# Tuning a nanobody against a bacterial RNA ligase-like protein

Our target is an AKAP7 2'5' RNA ligase-like domain-containing protein from Clostridium grantii. The site is a patch of helices and neighbouring loops.

Here is the target: MGDIMNYYLVALIDENSYIKIQSLQKQLSDEYDLYDKLPMLHMTLEVIEDAELEKLIPSLHNIFKDTKKMKIKIKNGICFEPPFKSVNLKVENDENIKEFVYDVNHCLKSYNFKVRENVDDWDLHISLANTVFSKKEWLKNEFESACKYIMNLSYDIVPEITEIQLWKPINDDDEMVLFKQKLK

And here is our starting nanobody: QVQLQESGGGLVQAGGSLRVSCAASGRGFSKLIMAWFRQAPGKEREFLAAMINEGFSLYGDSVRGRFTISRDYAKNSVDLQLDGLRPEDTAVYYCAALKGLRGLFEPEFQQYWGQGTQVTVSS

We number sequentially along each chain, without an antibody scheme. The nanobody's CDR2 loop lies across target K20, S23, L24 and the stretch from L153 to I157, while CDR3 reaches target L28, E31 and Y149. Every structure and outcome we discuss comes from a prediction model, and real binding may differ.

## 1. L58F and R102K

We begin with L58F in CDR2 and R102K in CDR3, a pair predicted to be helpful. The phenylalanine covers target L153 and Y155, as leucine does, but offers a broader surface. Position 102 moves from target E31 to Y149, and the binder's L101 now packs against E31. We cannot divide the credit, and both swaps enter the current lead.

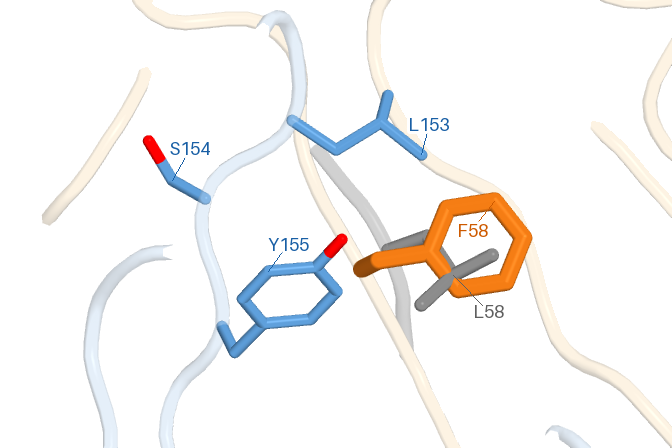
L58F beside target L153, S154 and Y155, with the old side chain gray, the new one orange and the target blue. Each close-up shows one of several predicted models, with close polar atoms joined by dashes; the text follows the consensus of the predictions, so the two can differ.

## 2. I52W

With I52W in CDR2, the mutant is far less likely to bind, by the model. Isoleucine rests on target L24, whereas the tryptophan mutant has no reliable placement. Perhaps the large ring is hard to accommodate among its present neighbours.

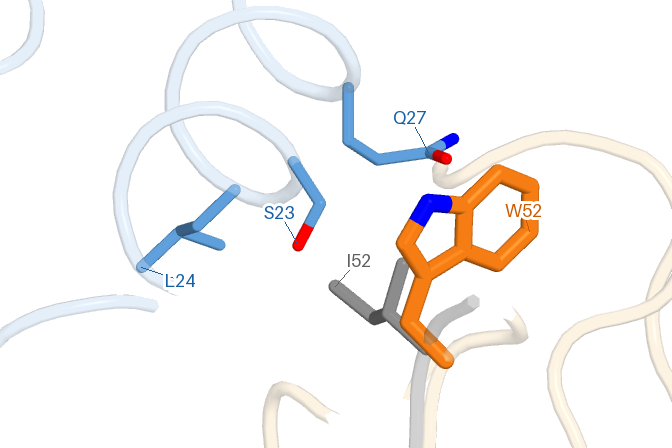
I52W laid onto the earlier pose, near target S23, L24 and Q27.

## 3. L101N, F105L and E106T

Three CDR3 swaps, L101N, F105L and E106T, are predicted to be very harmful. In the current lead, L101 touches target L24, Q27, L28, E31 and Y149, F105 meets target Y149, and E106 has no steady partner. The mutant cannot be placed with confidence. Putting polar asparagine in a largely greasy spot is one plausible cause.

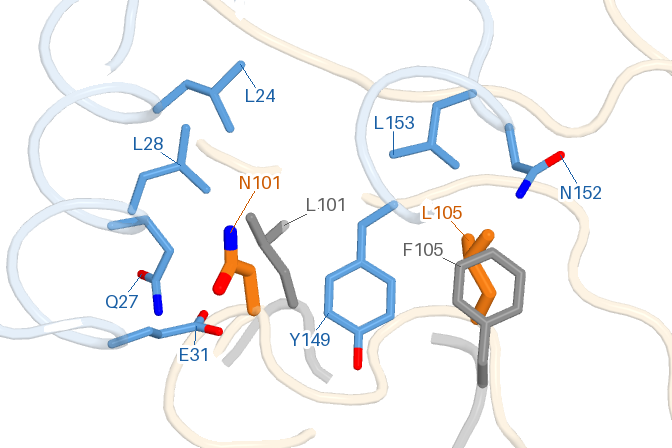
L101N and F105L laid onto the earlier pose, near target L24, L28 and Y149.

## 4. E54V, L104Q and F105Y

Combining E54V, L104Q and F105Y makes binding much less likely, by the model. Beforehand, E54 lies against target I19 and S23, L104 against target L153, and F105 against target Y149. Afterwards, no dependable complex emerges. Glutamine may suit a leucine partner poorly, but any of these swaps could be responsible.

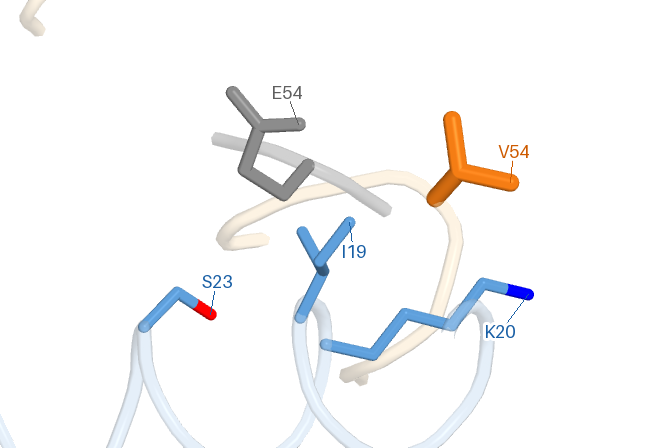
E54V laid onto the earlier pose, by target I19, K20 and S23.

## 5. F58M

Now take F58M, which is predicted to be strongly harmful. The ring sits on target L153 and Y155, while methionine turns up at target Y149 instead. A flexible chain may hold this part of CDR2 in place less well.

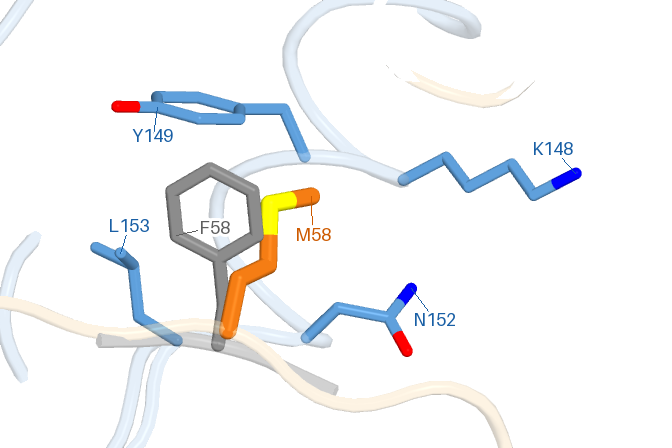
F58M near target Y149 and L153, with the old binder laid onto the new pose.

## 6. N53D, L101M and K102T

The model rates N53D, L101M and K102T together as far less likely to bind. In the current lead, N53 has a backbone hydrogen bond to target S23, L101 nestles by target L24 and L28, and K102 leans on target Y149. The mutant's position is too uncertain to tell us which change matters.

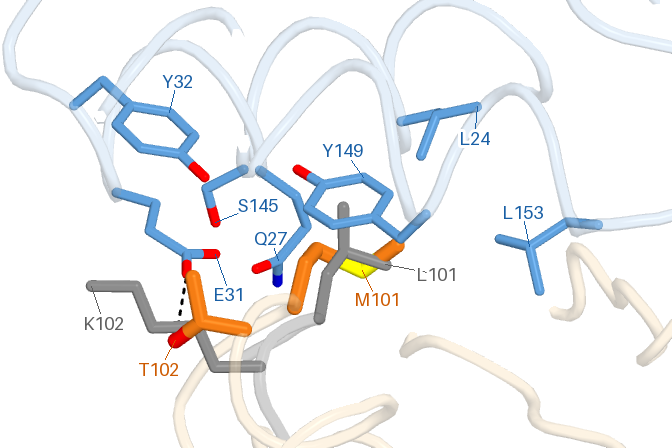
L101M and K102T near target L24, E31 and Y149.

## 7. N53V

What about N53V? It is predicted to be harmful. Valine packs against target S23 and L24, but the backbone hydrogen bond to S23 disappears. The added greasy contact apparently does not make up for that loss.

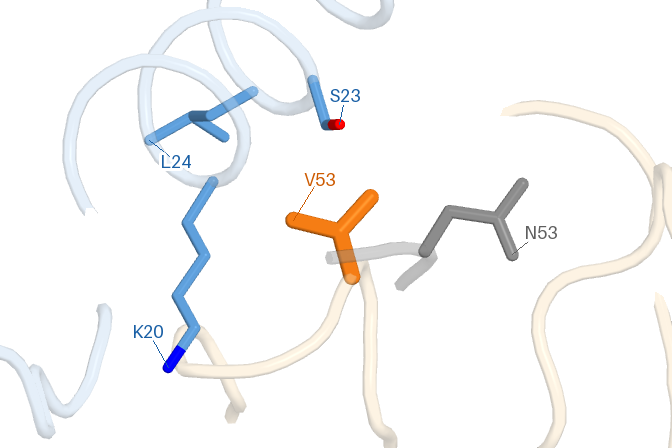
N53V near target K20, S23 and L24, with the old binder laid onto the new pose.

## 8. I52W and F58I

Pair I52W with F58I, and the mutant is less likely to bind, by the model. Tryptophan extends the contact from target L24 to S23 and Q27, and isoleucine keeps phenylalanine's partners, target L153 and Y155. These contacts do not explain the drop.

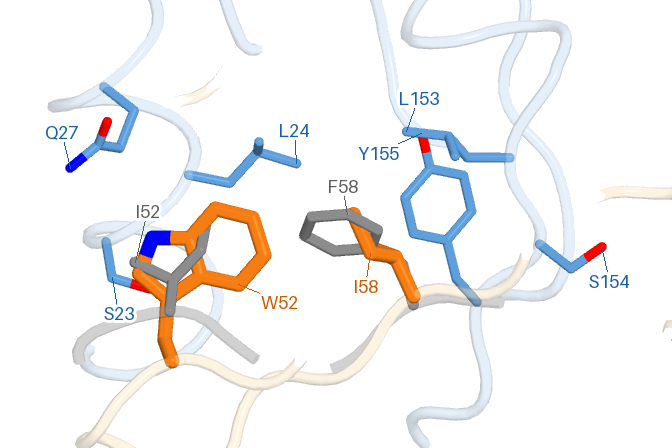
I52W and F58I against target L24, Q27, L153 and Y155.

## 9. I33V, Y59D and L101A

The swaps I33V, Y59D and L101A are predicted to do great harm. Before them, I33 in CDR1 touches target Q27, and Y59 pairs backbone to backbone with target S154. After them, we get no trustworthy pose. Alanine probably cannot fill L101's place by target L24 and L28, though that swap is not isolated.

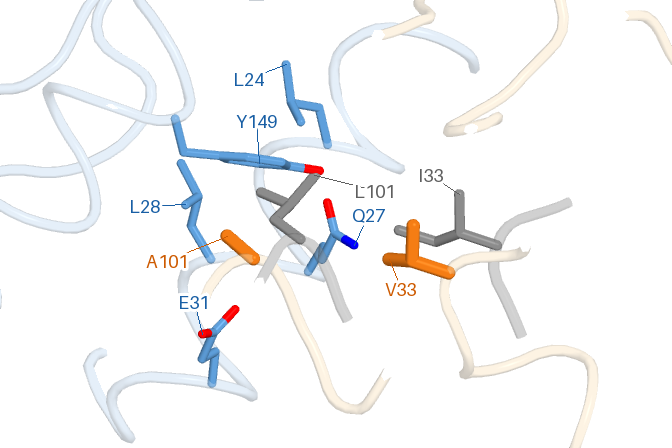
L101A and I33V near target L24, Q27 and L28.

## 10. G55K

G55K, in CDR2, leaves the nanobody much less likely to bind, by the model. Glycine only grazes target K20, whereas lysine presses against it. Two positive charges may repel, or the loop may need glycine's flexibility.

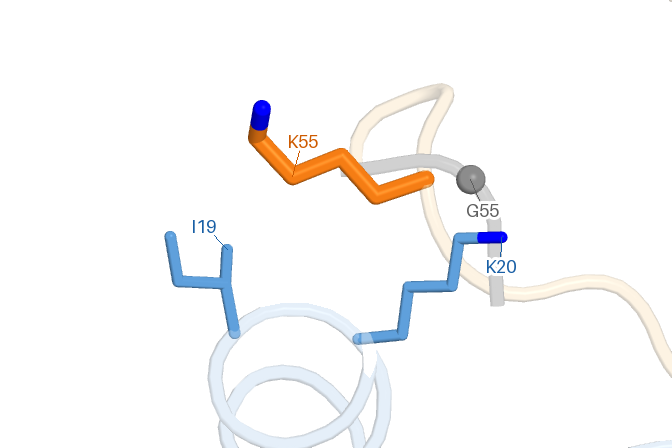
G55K beside target I19 and K20.

## 11. E54I

One position over, E54I is predicted to be very harmful. Glutamate lies along target I19 and S23, and with isoleucine the model finds no convincing arrangement. Recalling the valine in mutant 4, we might infer that branched, greasy side chains suit this spot poorly.

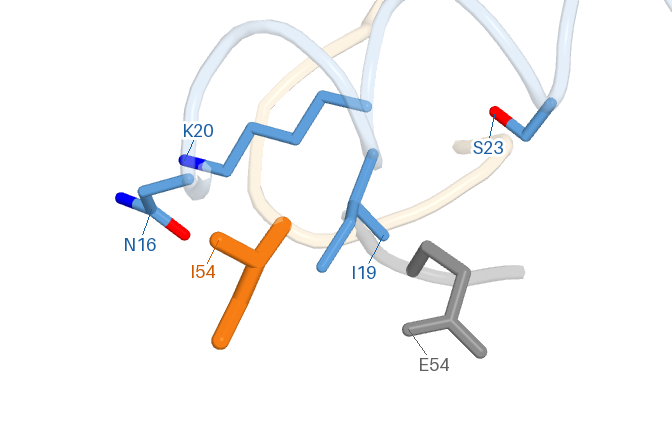
E54I laid onto the earlier pose, near target I19, K20 and S23.

## 12. I52W and S57A

Together, I52W and S57A make binding far less likely, by the model. In the current lead, I52 meets target L24 and S57 just brushes target Y155. The mutant has no settled pose, so alanine does not rescue tryptophan here.

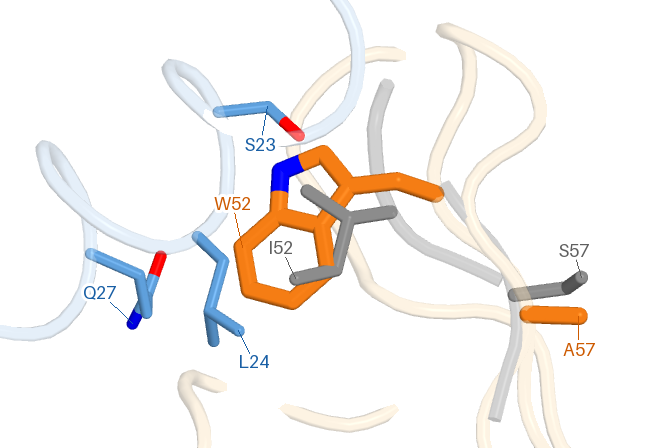
I52W and S57A, with target S23, L24 and Q27.

## 13. F105T

Over in CDR3, F105T is predicted to be helpful. Threonine keeps the packing against target Y149 and adds a hydrogen bond to it, which phenylalanine's side chain cannot make. That bond plausibly explains the gain. Nearby, K102 picks up target Y32 and L104 picks up target Y149, while L101 stops packing against target E31. This mutant becomes the current lead.

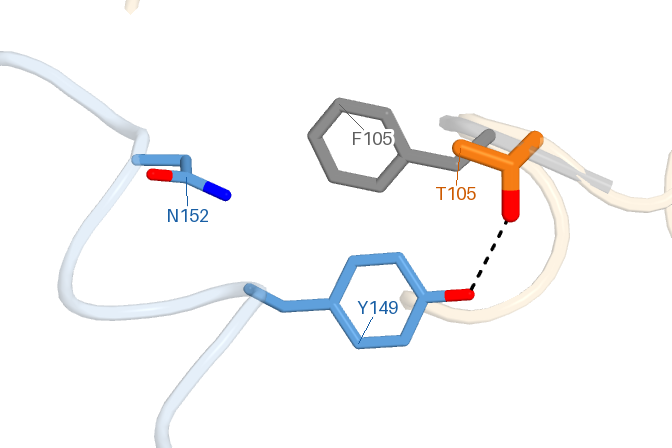
F105T beside target Y149 and N152.

## 14. I52W, S57A and K102R

With I52W, S57A and K102R, the mutant is much less likely to bind, by the model. Tryptophan adds target Q27, alanine bonds through its backbone to target S154, and arginine trades packing on target Y149 for E31. Despite further gains in CDR3, the binder's I33, F47 and E54 lose target Q27, L153 and I19, respectively. Those losses may outweigh the gains.

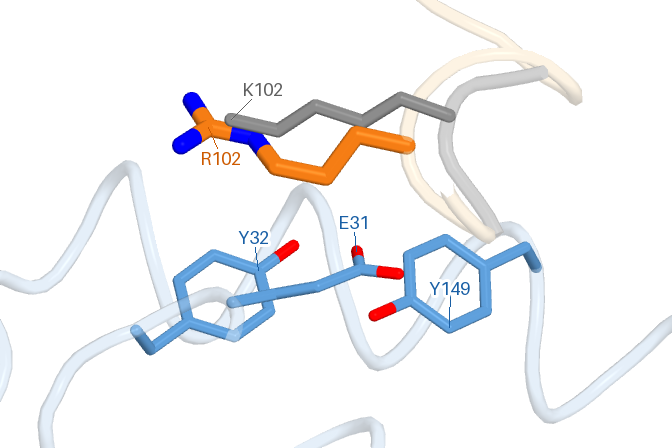
K102R near target E31, Y32 and Y149.

## 15. S57A, F58I and K102R

The combination of S57A, F58I and K102R is predicted to be severely harmful. In the current lead, F58 covers target L153 and Y155, and K102 engages target E31, Y32 and Y149. The model cannot dock the mutant reliably, so the cause stays open.

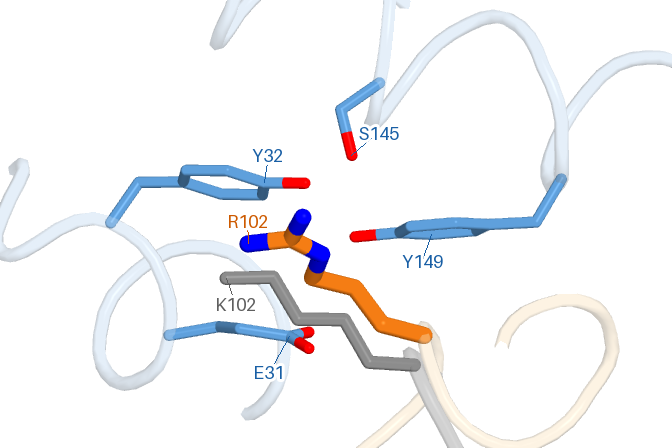
K102R with target E31, Y32, S145 and Y149.

## 16. F58I

F58I alone makes binding far less likely, by the model. Position 58 keeps target L153 but exchanges Y155 for Y149, and the nanobody shifts. Its F47 leaves target L153, and its I52 leaves target S23 and L24. In this setting, the ring seems to keep CDR2 seated.

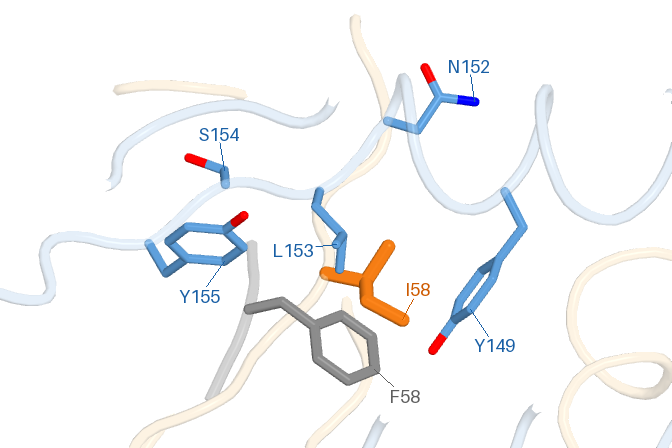
F58I near target Y149, L153 and Y155.

## 17. I52W, S57A and F58I

Put I52W, S57A and F58I together, and they are predicted to be helpful. Tryptophan keeps target S23 and L24, and adds packing and a hydrogen bond to Q27. Isoleucine holds target L153 and Y155, while alanine only skims the surface. The binder's E54 now hydrogen-bonds to target S23, though K102 loses target E31 and Y32.

Notice that I52W and F58I are each predicted to be harmful alone. Perhaps a larger residue at 52 and a smaller one at 58 compensate for each other. Yet mutant 8 has that pair too, so A57, T105 or both probably contribute. We keep all three swaps.

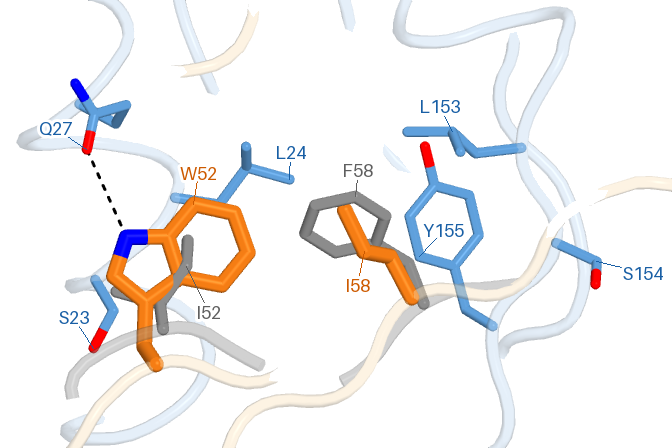
I52W and F58I beside target S23, L24, Q27, L153 and Y155.

## What this target wants

Mutant 17 is our best design overall and, by the model, far more likely to bind than the start. It carries I52W, S57A, L58I, R102K and F105T.

Here is its sequence: QVQLQESGGGLVQAGGSLRVSCAASGRGFSKLIMAWFRQAPGKEREFLAAMWNEGFAIYGDSVRGRFTISRDYAKNSVDLQLDGLRPEDTAVYYCAALKGLKGLTEPEFQQYWGQGTQVTVSS

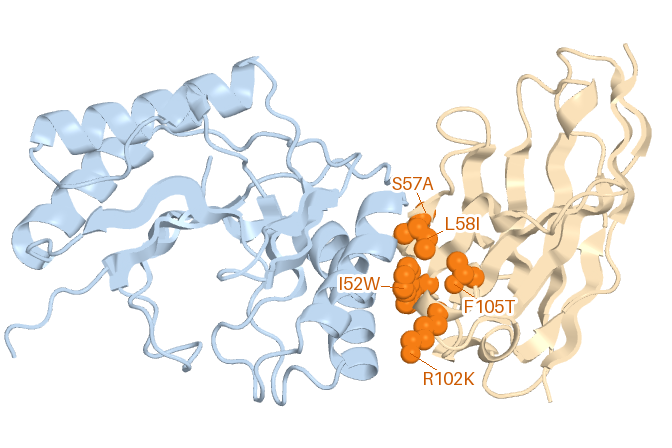
The final complex, with the target pale blue, the binder pale orange and side chains changed from the start as orange spheres.

The predictions favor a hydrophobic core at the interface. The binder's aromatic F56 spreads over target K20, I21, L24, Y155 and I157. Its F47, I58 and L104 gather around target L153, and its L101 bridges target L24, L28 and Y149.

Around that core, they favor hydrogen bonds: a small hydroxyl side chain at 105 for target Y149, glutamate at 54 for target S23, arginine at 64 for target N76, and the backbone of Y59 for target S154. Tryptophan at 52 reaches target Q27, but is favored only in the design that also has A57, I58 and T105.

They disfavor lysine at 55, valine at 53, isoleucine at 54 and methionine at 58. Every mutant replacing L101 also fares badly, though always alongside other swaps. Above all, they favor choosing positions 52, 57 and 58 as a set, because a swap predicted to be harmful alone can be helpful in company.